Mutating a nanobody against a DUF3850 domain-containing protein

The target, a DUF3850 domain-containing protein from Gammaproteobacteria: MKKHELKIDSILYKAVRTGVKTAEIRKDDRNYQVGDILIFSPVDNLTQKSVSPDFCCREVTHKLDGGQYGIEKGYCLLSMKNI

The starting nanobody: QVQLVESGGGLVQAGGSLRLSCAVSGRTSNIVVLGWFRQAPGKEREFVAGITWLEGTSYVADSAKGRFTISRDNAKNSVYLQMDSLKPEDTALYYCAAATIYSSSSLERPESYSYWGQGTQVTVSS

Structure prediction before any mutation:
């Protein structure tokens, strides 16, 4: 189990926080695996500065490698659940 | 179990500085955030600053912005609160707290934190 601290746009953070957004697309530069923990922190997407001291954690339940279904090679789609 | 021990509190003149330390021990593998809170007599416990365990991203409350800095030392499993330009209104009992991967809330909410230290008193005289 690895933990990944991820900055996410504050609007998307709210969707994760409220349970509406249960999937995340990322460049697979961290070798994400099923069972890993995603730790989201809300930022302003343009400045990359924190917009609040909030966080939420999600567990990766499925990883779809890119290069298929319209997802660019080198990216992945991560399905996630509440812990 | 996670154990948190604060130190570095004391009496200081207004305008002075103090550095608080929080030593973290036990099963730390699930810790994601360390926070500092304070509580003055007759007031609610309030968030002061927080830091992410892995990457060290810091957050400071508006009341302390520009005066307080939070940091961590991975080798010592310790978190620090550097408090500069202290004011009498900073007088309070200061607590270190830890949130784990099972947390589902904000760094500013005490409810996000599963483990708490005993606190260290900071008194700022005018």
């Amino acid at each position: 189990m690895k933990k990944h601290e991820l900055k996410i746009d504050s609007i998307l953070y709210k969707a994760v926080r409220t349970g509406v957004k249960t999937a995340e697309i990322r460049k697979d530069d961290r070798n994400y695996q099923v069972g890993d923990i995603l730790i989201f922190s809300p930022v302003d997407n343009l400045t990359q500065k924190s917009v609040s001291p909030d966080f939420c954690c999600r567990e990766v339940t499925h990883k779809l490698d890119g290069g298929q279904y319209g997802i660019e090679k080198g990216y992945c789609l991560l399905s996630m659940k509440n812990i | 179990q996670v154990q948190l021990v604060e130190s570095g509190g004391g009496l200081v003149q207004a305008g002075g500085s103090l550095r608080l330390s929080c030593a973290v021990s036990g099963r730390t593998s699930n810790i994601v955030v360390l926070g500092w809170f304070r509580q003055a007599p007759g007031k609610e416990r309030e968030f002061v600053a927080g830091i992410t365990w892995l990457e060290g991203t810091s957050y400071v409350a508006d009341s302390a912005k520009g005066r307080f800095t939070i940091s961590r030392d991975n080798a010592k499993n310790s978190v620090y609160l550097q408090m500069d330009s202290l004011k009498p209104e900073d007088t309070a009992l200061y607590y270190c707290a830890a949130a784990t991967i099972y947390s589902s809330s904000s760094l500013e909410r005490p409810e996000s934190y599963s483990y708490w230290g005993q606190g260290t008193q900071v008194t700022v005289s005018s």

The site combined target strand residues, including Lys3, Glu5 and Ile39, with the Ser52 to Phe55 loop and Arg17 on a helix. The nanobody's CDR1 reached Lys3, Ile39 and Phe55, CDR2 met Glu5 and the loop, and CDR3 touched the loop, Arg17 and Ile83. Numbering is sequential along each chain, and mutated residues are always the nanobody's. All structures and outcomes here were computed, not measured. Each variant was compared with its parent, the best design up to then.

1. Glutamate went in place of Ser105, which grazed target Arg17 and Phe55. With it in place, predicted binding rose sharply, and this variant became the parent. Glu105 lay against Arg17, probably helped by their opposite charges, and nanobody Thr57 gained a hydrogen bond to target Glu5.

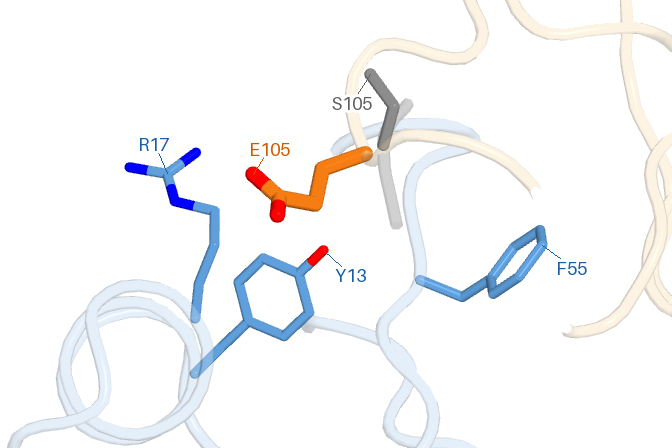
Glutamate (orange) in place of Ser105 (gray), with target Tyr13, Arg17 and Phe55 (blue). The close-ups each come from a single predicted structure, whose polar contacts are dashed; the discussion ignores those that don't recur across predictions.

2. Lysine went in place of Asn30, leucine of Ile101 and isoleucine of Leu107. On the target, Asn30 had brushed Lys3, Ile101 had met Lys3, Cys57 and Ile83, and Leu107 had covered Pro53 through Phe55. The change badly hurt predicted binding and was dropped. No reliable binding pose emerged, leaving the cause open.

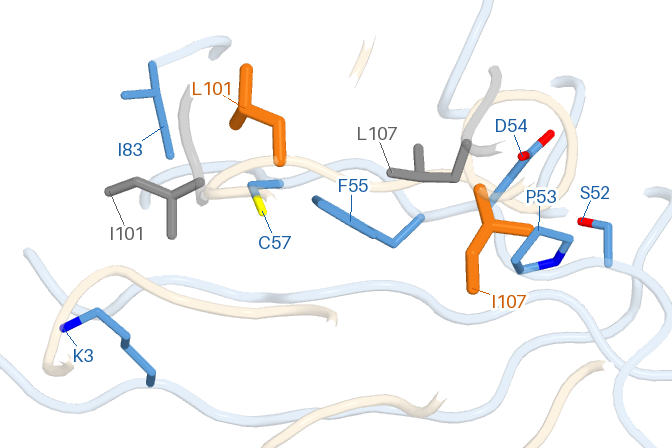
Leucine at 101 and isoleucine at 107, overlaid on the parent's pose, with target Lys3, Pro53, Phe55 and Ile83.

3. Methionine went in place of Val32, arginine of Glu55 and tryptophan of Leu107. The old residues had touched target Ile39 and Phe55, Glu5, and the loop, respectively. The predicted effect on binding was strongly negative, so the parent stayed. The nanobody could not be placed confidently; any of these larger side chains might have crowded the interface.

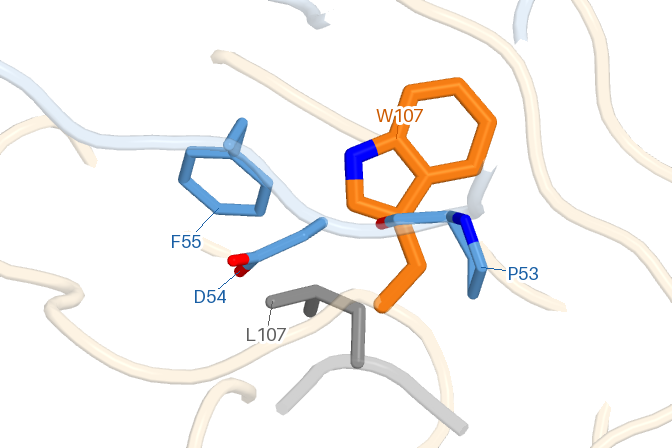
Tryptophan in place of Leu107, with target Pro53, Asp54 and Phe55.

4. Lysine went in place of Glu55, which rested against target Glu5 and shared a backbone hydrogen bond with it. This made for a far worse predicted binder, with no dependable pose, and was discarded. Although lysine would seem to complement Glu5, glutamate may better suit surroundings that include target Lys7 and Arg30.

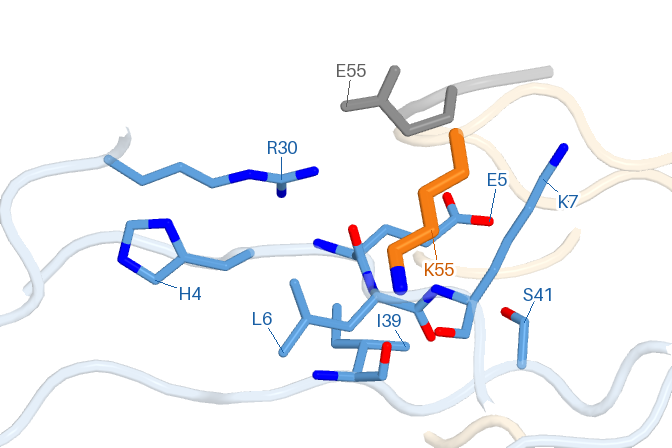
Lysine in place of Glu55, overlaid on the parent's pose, with target Glu5, Lys7 and Arg30.

5. Phenylalanine went in place of both Tyr59 and Ala99, and tryptophan in place of Thr100. Tyr59 had lain along target Ser50 through Pro53, while Ala99 and, faintly, Thr100 had touched target Phe55. With these in place, predicted binding fell steeply, and the parent was kept. The pose was uncertain; either the lost hydroxyl or the added bulk could have been responsible.

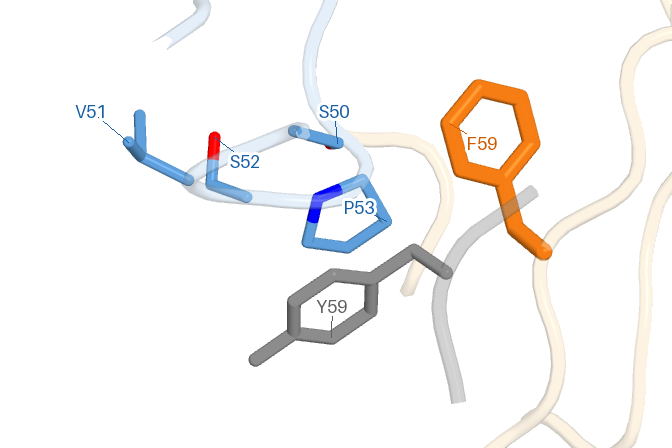
Phenylalanine in place of Tyr59, with target Ser50 through Pro53.

6. Methionine went in place of Ala99, valine of Ser103 and tyrosine of Ser106. Ala99 had sat against target Phe55, and the serines had skimmed Phe55 and Asp54, respectively. The change severely hurt modelled binding and was set aside. No convincing complex formed, perhaps because these small residues had little room to grow.

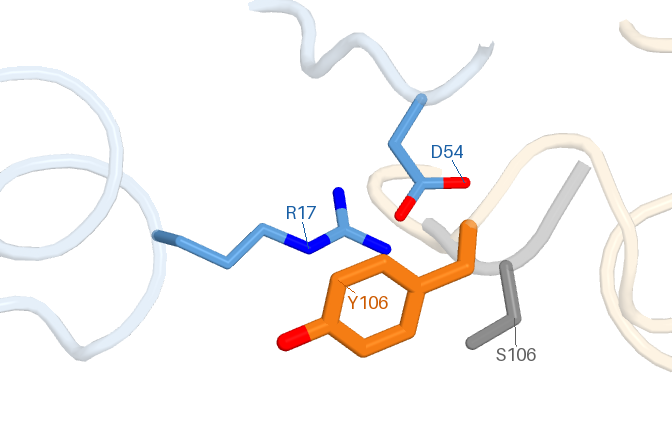
Tyrosine in place of Ser106, with target Arg17 and Asp54.

7. Threonine went in place of Val33, leucine of Tyr59 and arginine of Ser106. On the target, Val33 had contacted Phe55, Tyr59 had lined Ser50 through Pro53, and Ser106 had grazed Asp54. The computed effect on binding was strongly negative, and the parent stood. Without a trustworthy pose, no single mutation could be blamed.

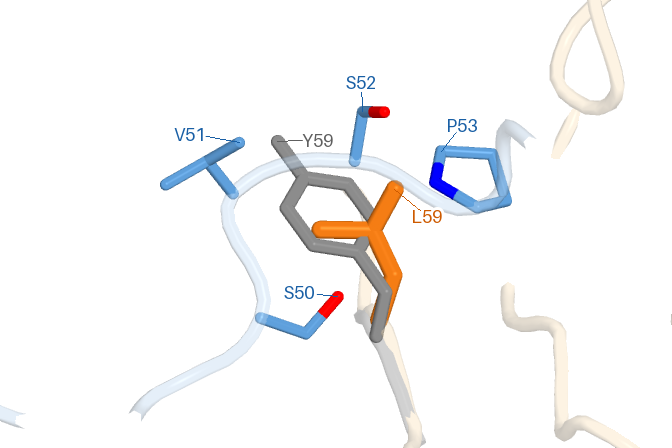
Leucine in place of Tyr59, overlaid on the parent's pose, with target Ser50 through Pro53.

8. Asparagine went in place of Ser103, which only just reached target Phe55. This made for a much poorer predicted binder and was not kept. The nanobody had no well-defined placement, suggesting that even a position with little contact can be too cramped for a larger side chain.

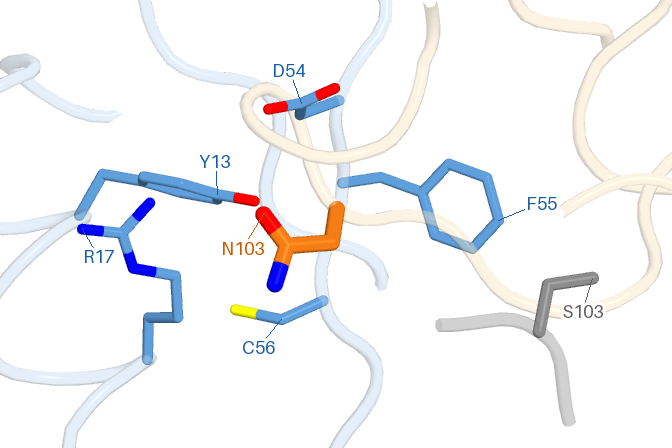
Asparagine in place of Ser103, overlaid on the parent's pose, with target Arg17, Asp54 and Phe55.

9. Leucine went in place of both Thr57 and Ile101, and phenylalanine in place of Glu108. On the target, Thr57 had hydrogen-bonded to Glu5, Ile101 had met Lys3, Cys57 and Ile83, and Glu108 had touched Pro53. With these in place, predicted binding rose, giving a new parent. Leu57 now lay against target Lys7 and Ser50, Leu101 against Lys3 and Ile39, and Phe108 against Ser52 and Pro53. Added nonpolar contact may have outweighed the lost hydrogen bond, though the mutations' contributions could not be separated.

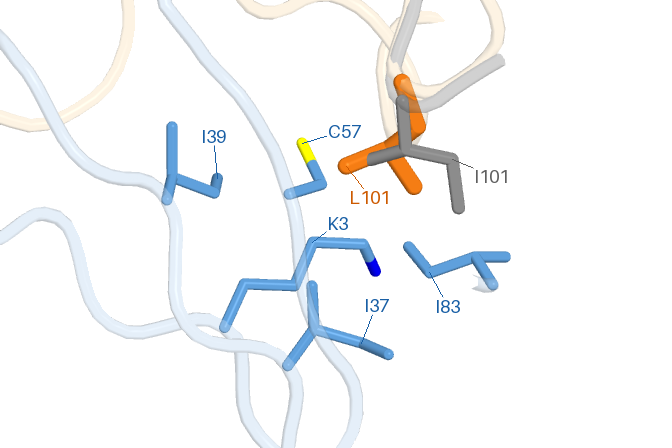
Leucine in place of Ile101, with target Lys3, Ile39, Cys57 and Ile83.

10. Leucine went in place of Glu55, threonine of Leu57 and tryptophan of Leu107. The old residues had engaged target Glu5, Lys7 and Ser50, and the loop, respectively. The change greatly hurt predicted binding and was dropped. No credible pose remained to explain why, although variant 3 had also replaced Glu55 and carried Trp107.

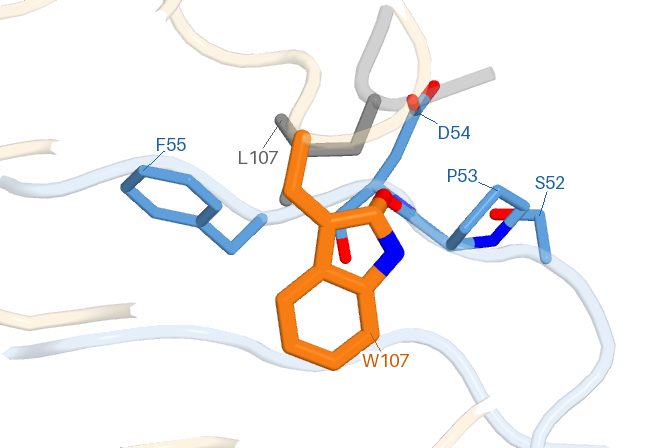
Tryptophan in place of Leu107, with target Ser52 through Phe55.

11. Proline went in place of Val32, which nestled against target Ile39 and Phe55. The predicted effect on binding was strongly negative, so valine stayed. The complex could not be modelled reliably. Proline restricts the backbone and lacks an amide hydrogen, so it may have distorted CDR1 over this hydrophobic patch.

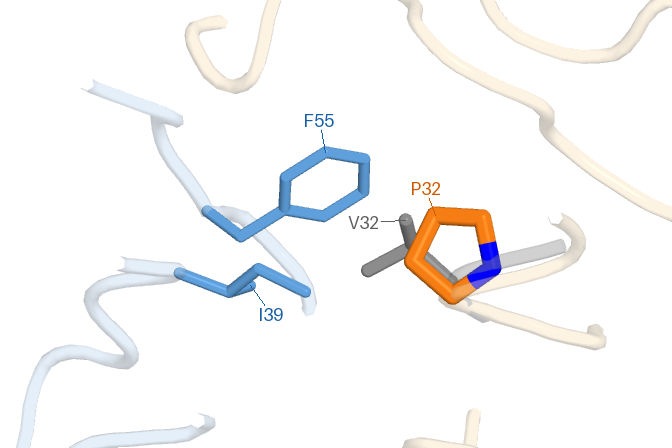
Proline in place of Val32, overlaid on the parent's pose, with target Ile39 and Phe55.

12. Threonine went in place of Leu57, isoleucine of Leu101 and aspartate of Leu107. On the target, Leu57 had touched Lys7 and Ser50, Leu101 had met Lys3 and Ile39, and Leu107 had covered Pro53 and Phe55, with a backbone hydrogen bond to Asp54. Together these made for a far worse predicted binder, and the parent remained. Thr57 scarcely reached its neighbours, Ile101 met target Lys3 and Cys57, and Asp107 traded the loop for a salt bridge to target Arg17. Nanobody Glu105 gained another to target Arg58, but the charge pairs apparently could not replace the lost packing.

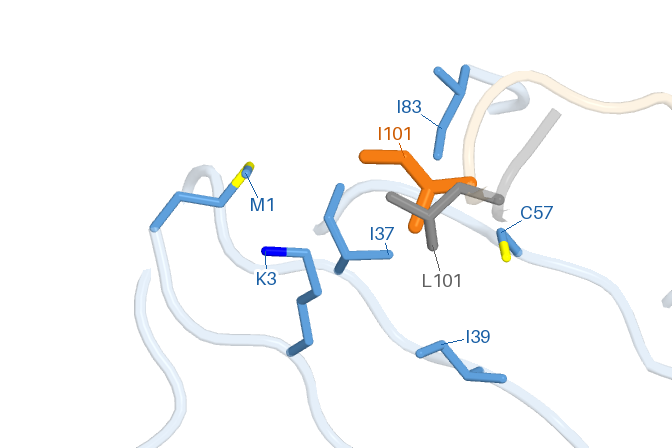
Isoleucine in place of Leu101, with target Lys3, Ile39, Cys57 and Ile83.

13. Serine went in place of Tyr59, which spanned target Ser50 through Pro53. With serine in place, predicted binding fell sharply, and tyrosine was retained. No dependable pose was found, plausibly because serine is too short to cover that stretch.

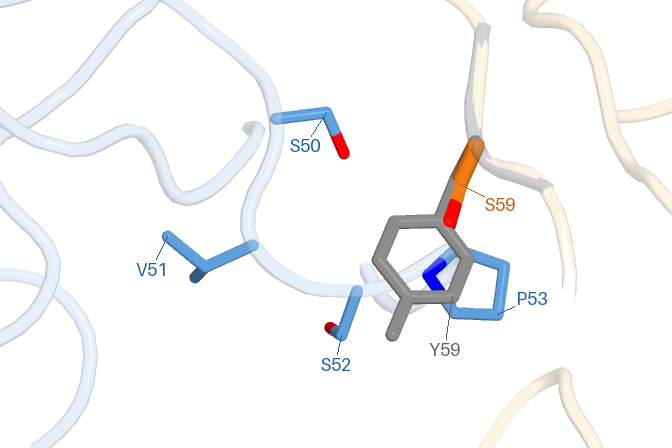
Serine in place of Tyr59, overlaid on the parent's pose, with target Ser50 through Pro53.

14. Alanine went in place of Ser103, which lightly touched target Phe55. The change helped predicted binding, and this variant became the parent. Ala103 still only grazed Phe55, while nanobody Leu101 shifted from target Ile39 to Ile83. These contacts did not clearly explain the gain, but a tight, nonpolar space would fit both this result and asparagine's.

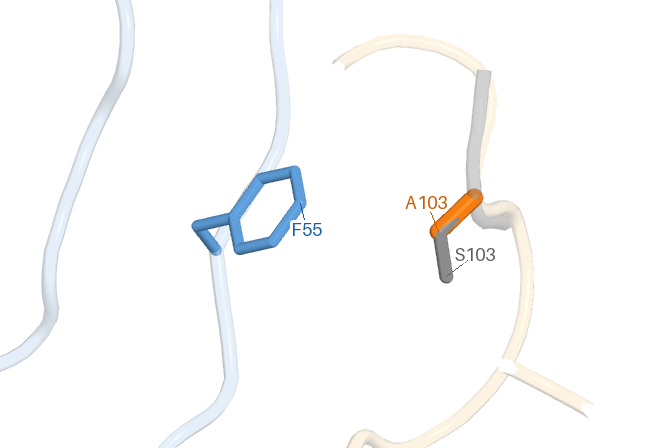
Alanine in place of Ser103, with target Phe55.

15. Histidine went in place of Leu54, phenylalanine of Tyr102 and aspartate of Ser104. On the target, Leu54 had contacted Lys3 and Glu5, Tyr102 had met Ile83, and Ser104 had shared a backbone hydrogen bond with Arg17. The modelled effect on binding was strongly negative, and all three were discarded. The pose was too uncertain to reveal a cause.

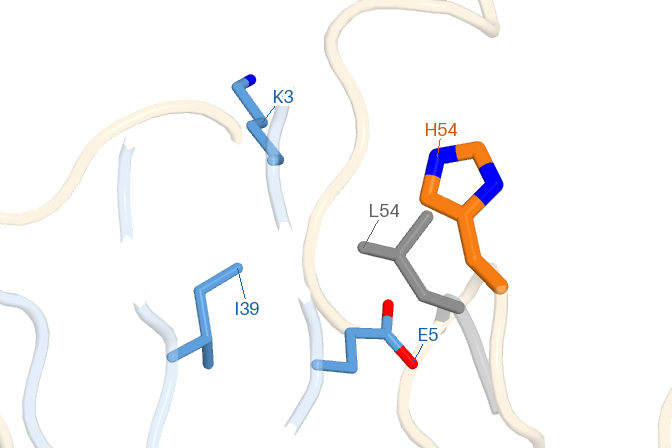
Histidine in place of Leu54, with target Lys3, Glu5 and Ile39.

16. Serine went in place of Leu57, valine of Tyr59 and methionine of Ser104. The old residues had contacted target Lys7 and Ser50, Ser50 through Pro53, and Arg17, respectively. This made for a much worse predicted binder, leaving the parent unchanged. No reliable complex emerged; shrinking two CDR2 side chains may have removed needed packing.

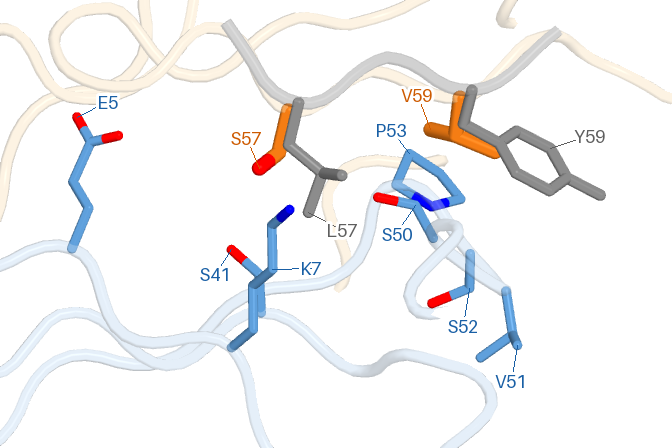
Valine at 59 and serine at 57, with target Lys7 and Ser50 through Pro53.

17. Valine alone went in place of Tyr59, which lined target Ser50 through Pro53. With valine in place, predicted binding fell steeply, so tyrosine stayed. Val59 packed only against Ser52, and nanobody Ser106 lost a hydrogen bond to target Asp54. As with serine, the shorter side chain probably lacked the ring's reach.

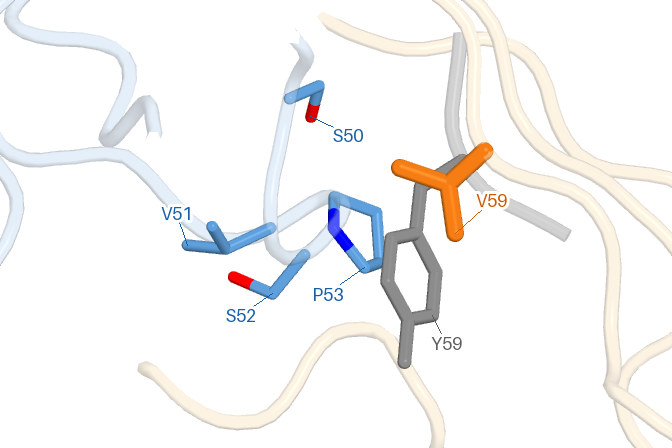
Valine in place of Tyr59, with target Ser50 through Pro53.

18. Threonine went in place of Ser58, which skimmed target Ser50. The change was roughly neutral for predicted binding and was not carried forward. Thr58 made the same glancing contact, so its extra methyl group probably added little.

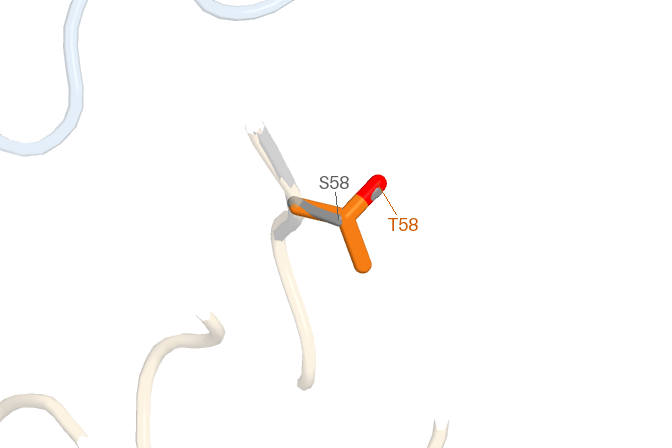
Threonine in place of Ser58, with no target residue near enough to draw.

The best design was variant 14, predicted to bind far better than the start, with a confidently modelled interface. It carried the new residues Leu57, Leu101, Ala103, Glu105 and Phe108.

Its sequence: QVQLVESGGGLVQAGGSLRLSCAVSGRTSNIVVLGWFRQAPGKEREFVAGITWLEGLSYVADSAKGRFTISRDNAKNSVYLQMDSLKPEDTALYYCAAATLYASESLFRPESYSYWGQGTQVTVSS

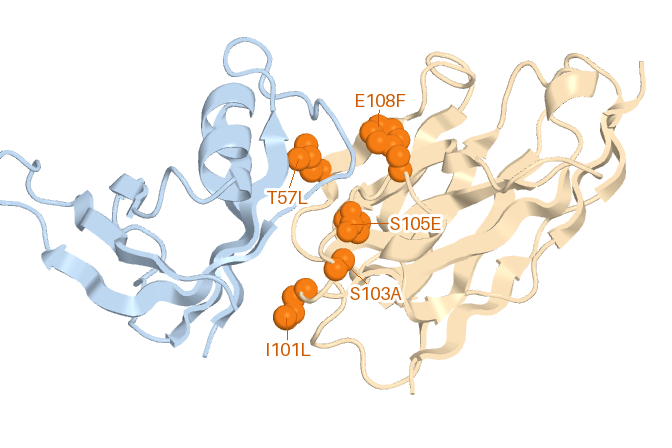
The final complex, with the target pale blue, the nanobody pale orange and mutated side chains as orange spheres.

The predictions favored broad, largely nonpolar coverage of target Ser50 through Phe55, supplied by the nanobody's aromatic Phe47, Tyr59 and Phe108 and aliphatic Val32, Val33, Ala99 and Leu107. Leucines at 54, 57 and 101 lay against the target's strands, and nanobody Thr52 hydrogen-bonded to target Glu5. Single mutations supported valine at 32, glutamate at 55, tyrosine at 59, a small alanine at 103 and glutamate at 105 beside target Arg17. Leu57, Leu101 and Phe108 were favored only as a group.

The predictions disfavored proline at 32, lysine at 55, short side chains at 59 and asparagine at 103. Replacing Leu107 or enlarging Ala99 or Ser106 also fared poorly, though always alongside other mutations, so those cautions are less certain.